The target is a DinB family protein from Actinomycetes.

Target sequence: MTRPSEILGSVVAASEREQLETFLDYLRDAVVRKVRGVSEEDARRSPVPSGTNLGGLIKHLRWVELGGFAQQIGQIPAAELPTPPWTDADPEADLRLEPNEKLDDVIGAYQAECDRSREIAAQHSLDYAPRGSELTLRWVYLHLILETGRHAGHADILREMIDGSVGD

Starting minibinder: MDFTKEERKELRRIAHKMNPLQIARMAGADPAELERTFREIRAEFLAVLGEVDTDSPSELIAIAMHFL

The predicted pose of the binder on its target:
Amino acid sequence: MTRPSEILGSVVAASEREQLETFLDYLRDAVVRKVRGVSEEDARRSPVPSGTNLGGLIKHLRWVELGGFAQQIGQIPAAELPTPPWTDADPEADLRLEPNEKLDDVIGAYQAECDRSREIAAQHSLDYAPRGSELTLRWVYLHLILETGRHAGHADILREMIDGSVGD
Amino acid sequence: MDFTKEERKELRRIAHKMNPLQIARMAGADPAELERTFREIRAEFLAVLGEVDTDSPSELIAIAMHFL
């Protein structure tokens, strides 16, 4: 079993693609580790006025994955994708774990979307951009690493506030 | 730059429009309608941000993804 500290070190001299894949996978796993195992109540608790909580973060990250890989790179039609939860009246619906949603189901949906992201990314070079777009697969990796990393840090703090857990 | 809660909510509402616009382009939607929709979205961002230094759809998508 490879420790998190060994994962990133294993790619210090690897190809750019392997580095991007490994950094994003590291962060994907970090977010899941911090969210998994909390109660349904704790997943919805927020110590901040914005309402930011663990359940909302991982729900949101599924849609970030879908938007970057499935939609931008893969160009999958909306009719073939899950219906997004947001509307003009409720643009923050993806940041809120609803009462009828179970945390384990939301984690599973995130991981399934990450799997689809990997499949799509494997079909293209890092320089690929869909016709009519200048957003390359490389740029989407960098954006997802940035976005997932920021929210992993948020999850670290939220989890510590819930039960005192520290570390990645 | 910090935004109020209401500004962040509005920016997310606007940002959610960009991926659907790109998908419509790939599906062969009318170029004039795509351009009109792009300009409307850009104007909405401008109203909240005070400036938008691009006429590029790809750069506007990147701005939108920043707020999502």

All structures and binding changes described here are computational predictions, not experimental observations.

The first variant makes the edit K9R in the starting design, our initial reference, and computed binding stays about level. In binder helix 1, K9 rests against target P91 and E92. Arginine keeps those contacts, adding a salt bridge to E92 and a hydrogen bond to the target's A89 backbone. The additions bring no clear benefit, so K9 stays.

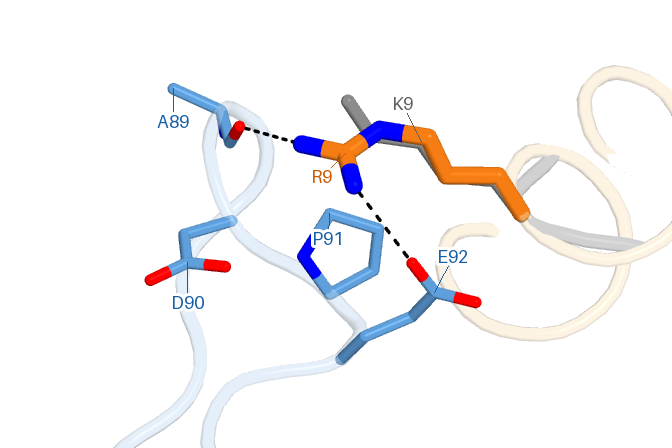
K9R beside target A89, P91 and E92, with the old side chain gray, the new one orange and target residues blue. These views use one predicted model apiece and draw its polar contacts as dashes; the description keeps to bonds found in a majority of the models.

With H16V+N19H+S58Q, computed binding goes down sharply. In the reference, binder H16 lies against target W86 and P91, binder N19 hydrogen-bonds to target G67, Q71 and Q72, and binder S58 in helix 3 bonds to the target's E134 backbone. The variant cannot be placed reliably on the target, and the loss cannot be assigned to any one edit.

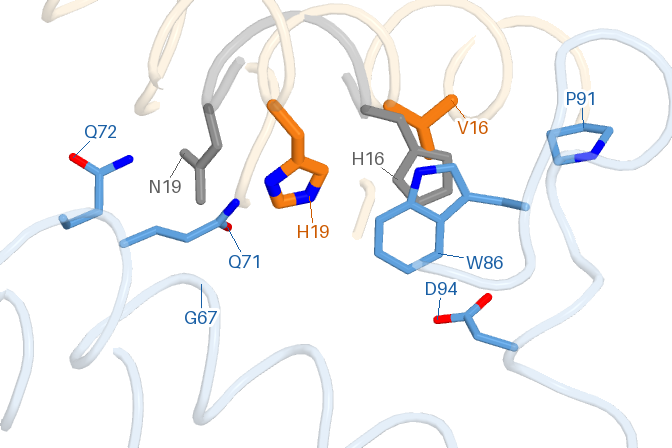
N19H and H16V with target G67, Q71, Q72, W86 and P91.

H16Y alone lowers computed binding. Tyrosine still touches target W86, but trades histidine's hydrogen bond to the target's P91 backbone for one to D94. Binder Q22 gains a bond to target Q72 as binder N19 loses its own, and binder I23 leaves target Q71. The longer aromatic side chain may shift how helix 1 sits.

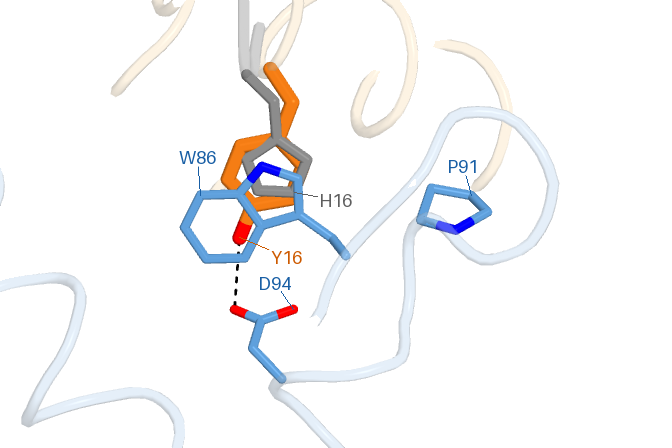
H16Y with target W86, P91 and D94.

Computed binding goes up with I61M, which becomes the reference. Either side chain at this helix 3 position touches target Q72 and L135, so the contacts do not explain the gain. Flexible, unbranched methionine may simply fit the space better.

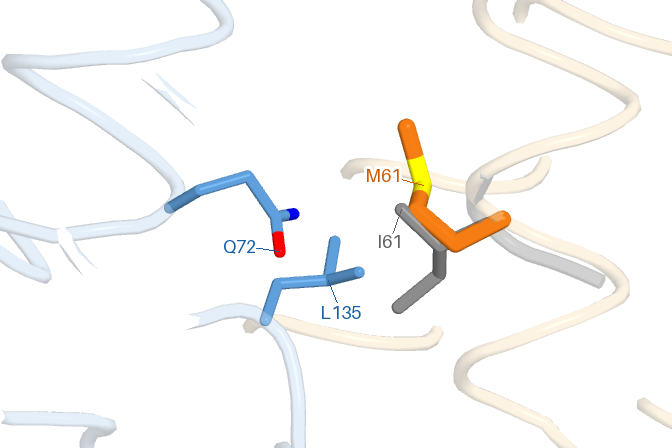
I61M with target Q72 and L135.

On this new reference, K9R leaves computed binding essentially unchanged. Arginine again reaches the target's A89 backbone while lying against P91 and E92, this time without the salt bridge. The edit is not kept.

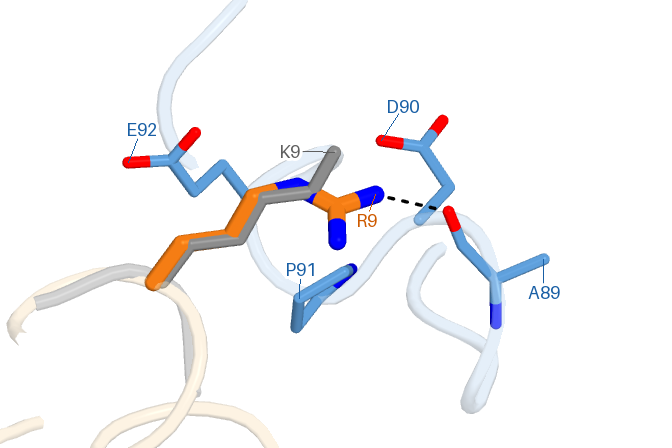
K9R near target A89, D90, P91 and E92.

S58E sends computed binding far down. Serine's hydrogen bond to the backbone of target E134 disappears, and a negative charge arrives beside that acidic residue. The missing bond and the repulsion probably both contribute.

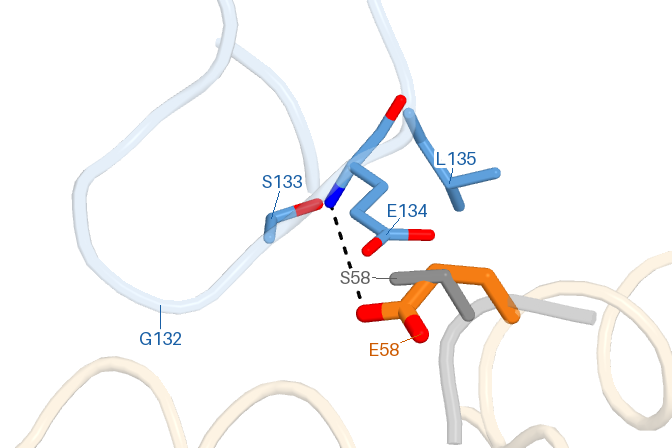
S58E with target G132, S133, E134 and L135.

For R12E, the drop in computed binding is large. Binder R12, in helix 1, forms a salt bridge with target D94 and leans on L95. The variant has no dependable bound model, but reversing the charge would be expected to turn attraction to D94 into repulsion.

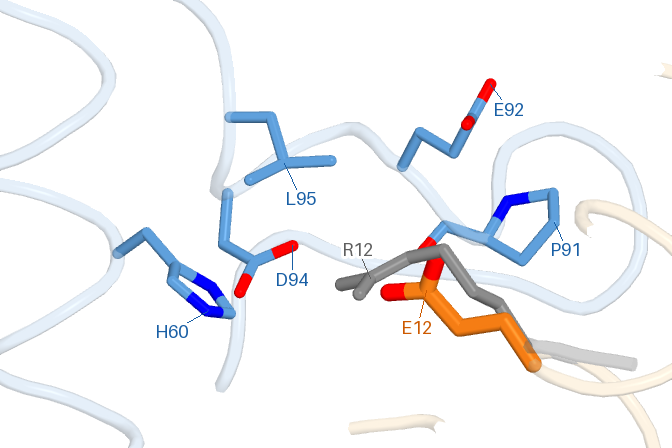
R12E with target P91, E92, D94 and L95.

K9L+H16L takes computed binding down steeply. Binder L9 touches target E92 but no longer P91. Binder L16 still meets target W86 and P91, yet its side chain cannot make histidine's hydrogen bond to the P91 backbone. Neighboring contacts also rearrange, with binder N19 losing hold of target Q71. The lost polar contacts are a plausible cause, though neither edit is isolated.

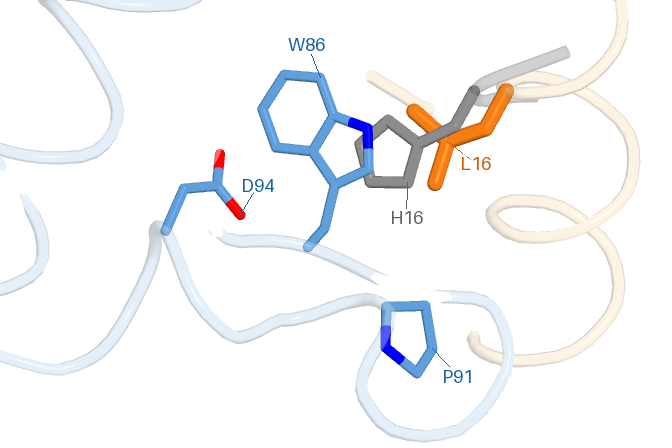
H16L with target W86, P91 and D94.

R12K+I23L raises computed binding, and both edits join I61M in the reference. Binder K12 preserves the salt bridge to target D94 and the contact with L95, and also settles against P91 and E92. In the same helix, binder L23 touches target Q71 as isoleucine did, while the backbone of binder L68 loses its bond to target H60. Lysine's broader packing may help, but leucine could contribute too.

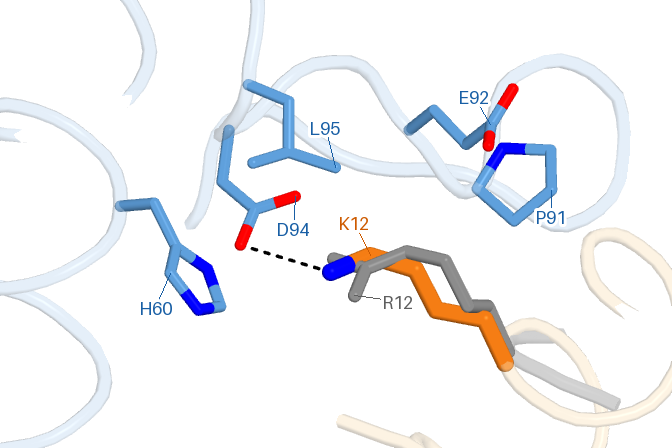
R12K with target H60, P91, E92, D94 and L95.

Computed binding hardly moves when K9R is added to this reference. The bond to the target's A89 backbone and the salt bridge to E92 both form, on top of lysine's contacts. Perhaps they only repay the cost of ordering arginine and stripping away its water. K9 remains.

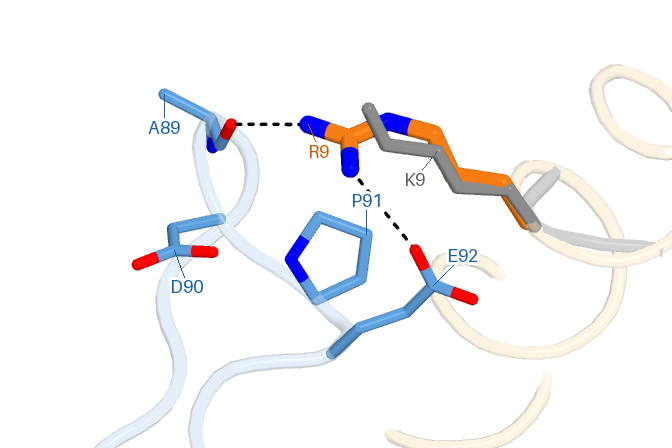
K9R alongside target A89, D90, P91 and E92.

With R25Q+L68K, computed binding goes down. Binder R25 in helix 1 rests on target G132, which the shorter glutamine scarcely reaches. At the binder's C terminus, leucine and lysine alike only graze target H60. Around target Q72, binder Q22 and M65 gain contacts while N19 and M26 lose theirs, and binder L23 parts from target Q71. Either edit could be responsible.

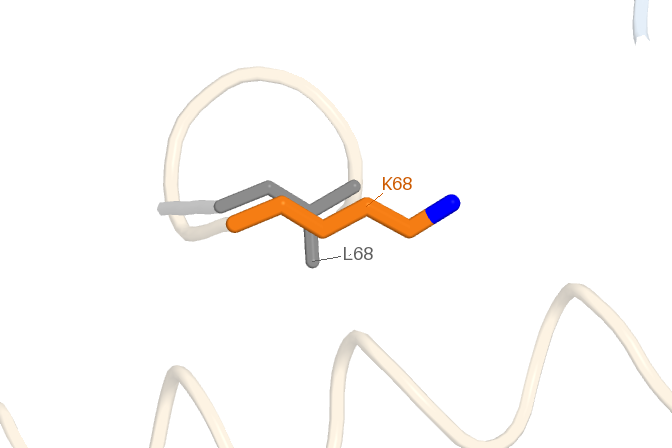
L68K, with no target residue near enough to be drawn.

D2I+N19Q+S56N moves computed binding up and becomes the reference. Binder Q19 keeps the hydrogen bonds to target Q71 and Q72, and adds packing against Q72 and a bond to the G67 backbone, plausibly through its longer reach. In a binder loop, N56 hydrogen-bonds to target E134, which serine only brushed. Binder position 2 has no consistent target contact before or after, and binder M61 loses touch with target Q72. The new hydrogen bonds are a likely explanation, but the edits are not separated.

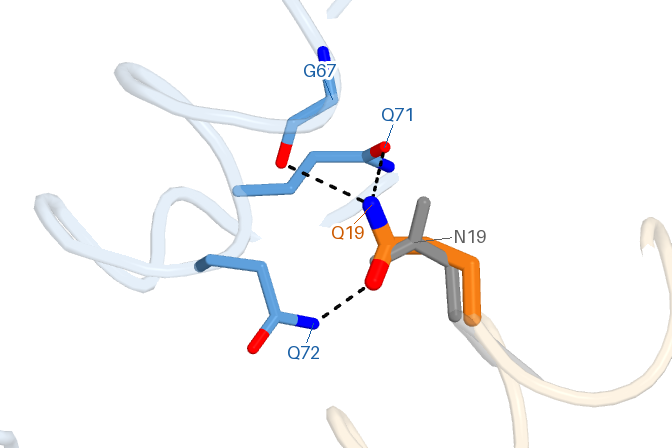
N19Q with target G67, Q71 and Q72.

K12E brings computed binding down. The salt bridge to target D94 is gone, and glutamate sits near the negative charges of target E92 and D94. Together with R12E, this suggests that the acidic loop favors a positive partner.

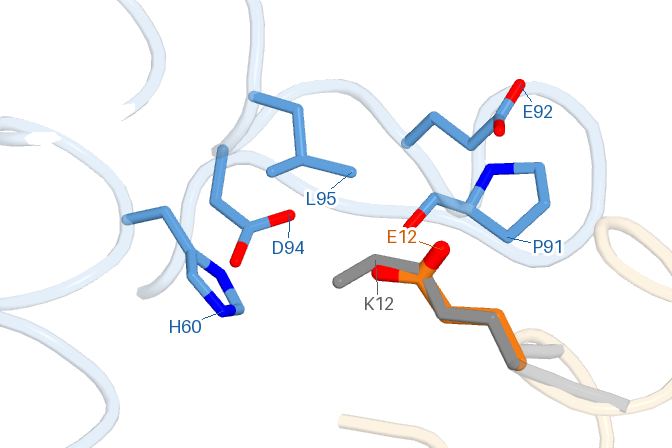
K12E with target P91, E92, D94 and L95.

Computed binding falls a long way with K9R+K12R+S58A. Binder R9 adds its familiar bonds to target A89 and E92. Binder R12 holds the salt bridge to target D94 but contacts L95 in place of P91 and E92. Binder A58 still touches target E134, without a hydroxyl to bond to its backbone. Since K9R alone is neutral on earlier references, the other edits are the likelier causes.

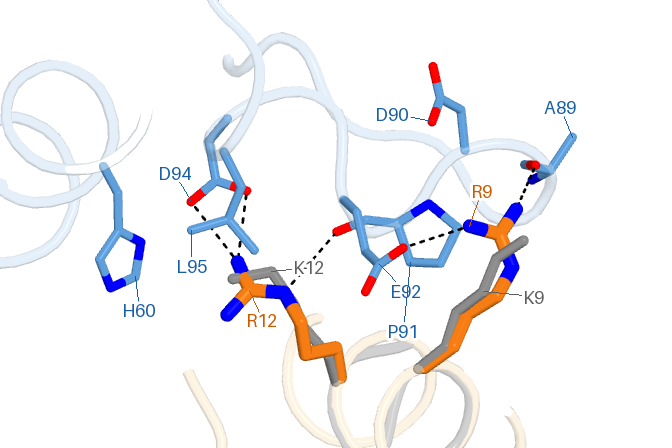
K12R and K9R with target A89, P91, E92, D94 and L95.

Q19H+M61Y produces a large fall in computed binding. Binder H19 bonds to target Q71 but gives up G67 and Q72, while binder Y61 touches target L135 as methionine did. Binder Q22 gains bonds to target Q72 and S133, as binder L23 and M26 lose contact with target Q71 and S133, respectively. A rigid histidine ring may be unable to reproduce the amide's network, although tyrosine's bulk could also matter.

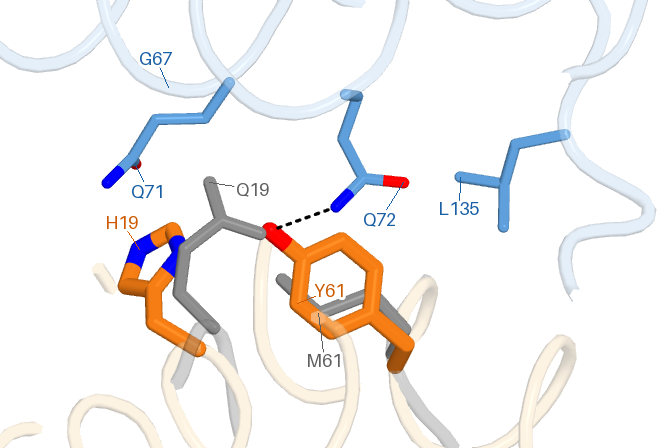
Q19H and M61Y with target G67, Q71, Q72 and L135.

S58V lowers computed binding. Valine lies against target E134 and L135 but lacks serine's bond to the E134 backbone. Binder N56 also loses its bond to target E134, and binder M61 its contact with target L135, suggesting that the branched side chain displaces its neighbors.

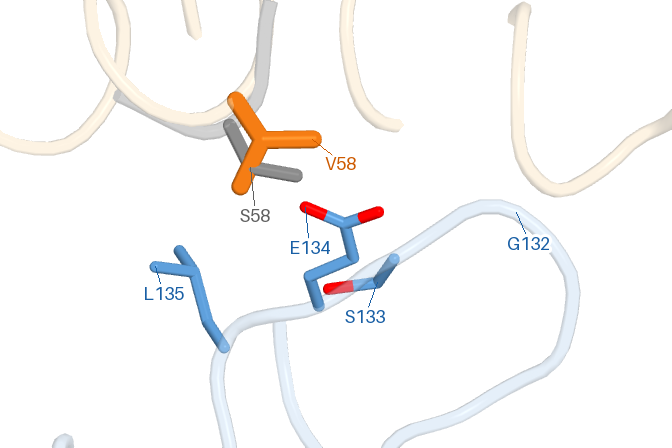
S58V with target G132, S133, E134 and L135.

The best design overall carries D2I+R12K+N19Q+I23L+S56N+I61M. Its computed binding is far above that of the start, and its interface is predicted with confidence.

Final sequence: MIFTKEERKELKRIAHKMQPLQLARMAGADPAELERTFREIRAEFLAVLGEVDTDNPSELMAIAMHFL

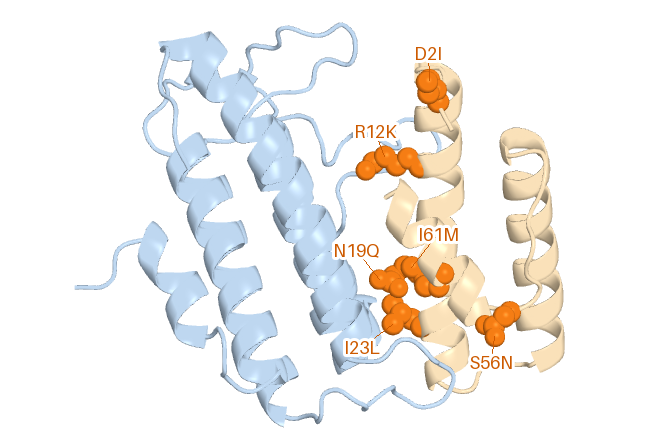
The final complex, with the target pale blue, the binder pale orange and side chains that differ from the start as orange spheres.

The predictions favor a binder whose helix 1 meets this target with well-placed polar groups. Binder position 12 calls for a positive charge facing target D94, with lysine in the best design. Histidine suits binder position 16, where it combines contact with target W86 and a bond to the P91 backbone. Binder position 19 favors an amide, here glutamine, toward target G67, Q71 and Q72. Lysine and arginine serve about equally at binder position 9.

Around helix 3, the predictions favor a small hydrogen-bonding serine at binder position 58, against the target's E134 backbone, and methionine at 61 beside target L135. Binder N56 and L23 belong to improved variants, though their separate value is unknown. The modelled interface also includes binder K5 on target P49, binder R13 on target D88, binder M26 on target Q75 and the P130 loop, and binder A62 and M65 on target W139, none of them tested by an edit.

The clearest things to avoid, by these predictions, are glutamate at binder positions 12 or 58, tyrosine at 16 and valine at 58. Histidine at 19, aliphatic residues at 16 and other replacements of S58 also look unfavorable, though only on the evidence of combined edits.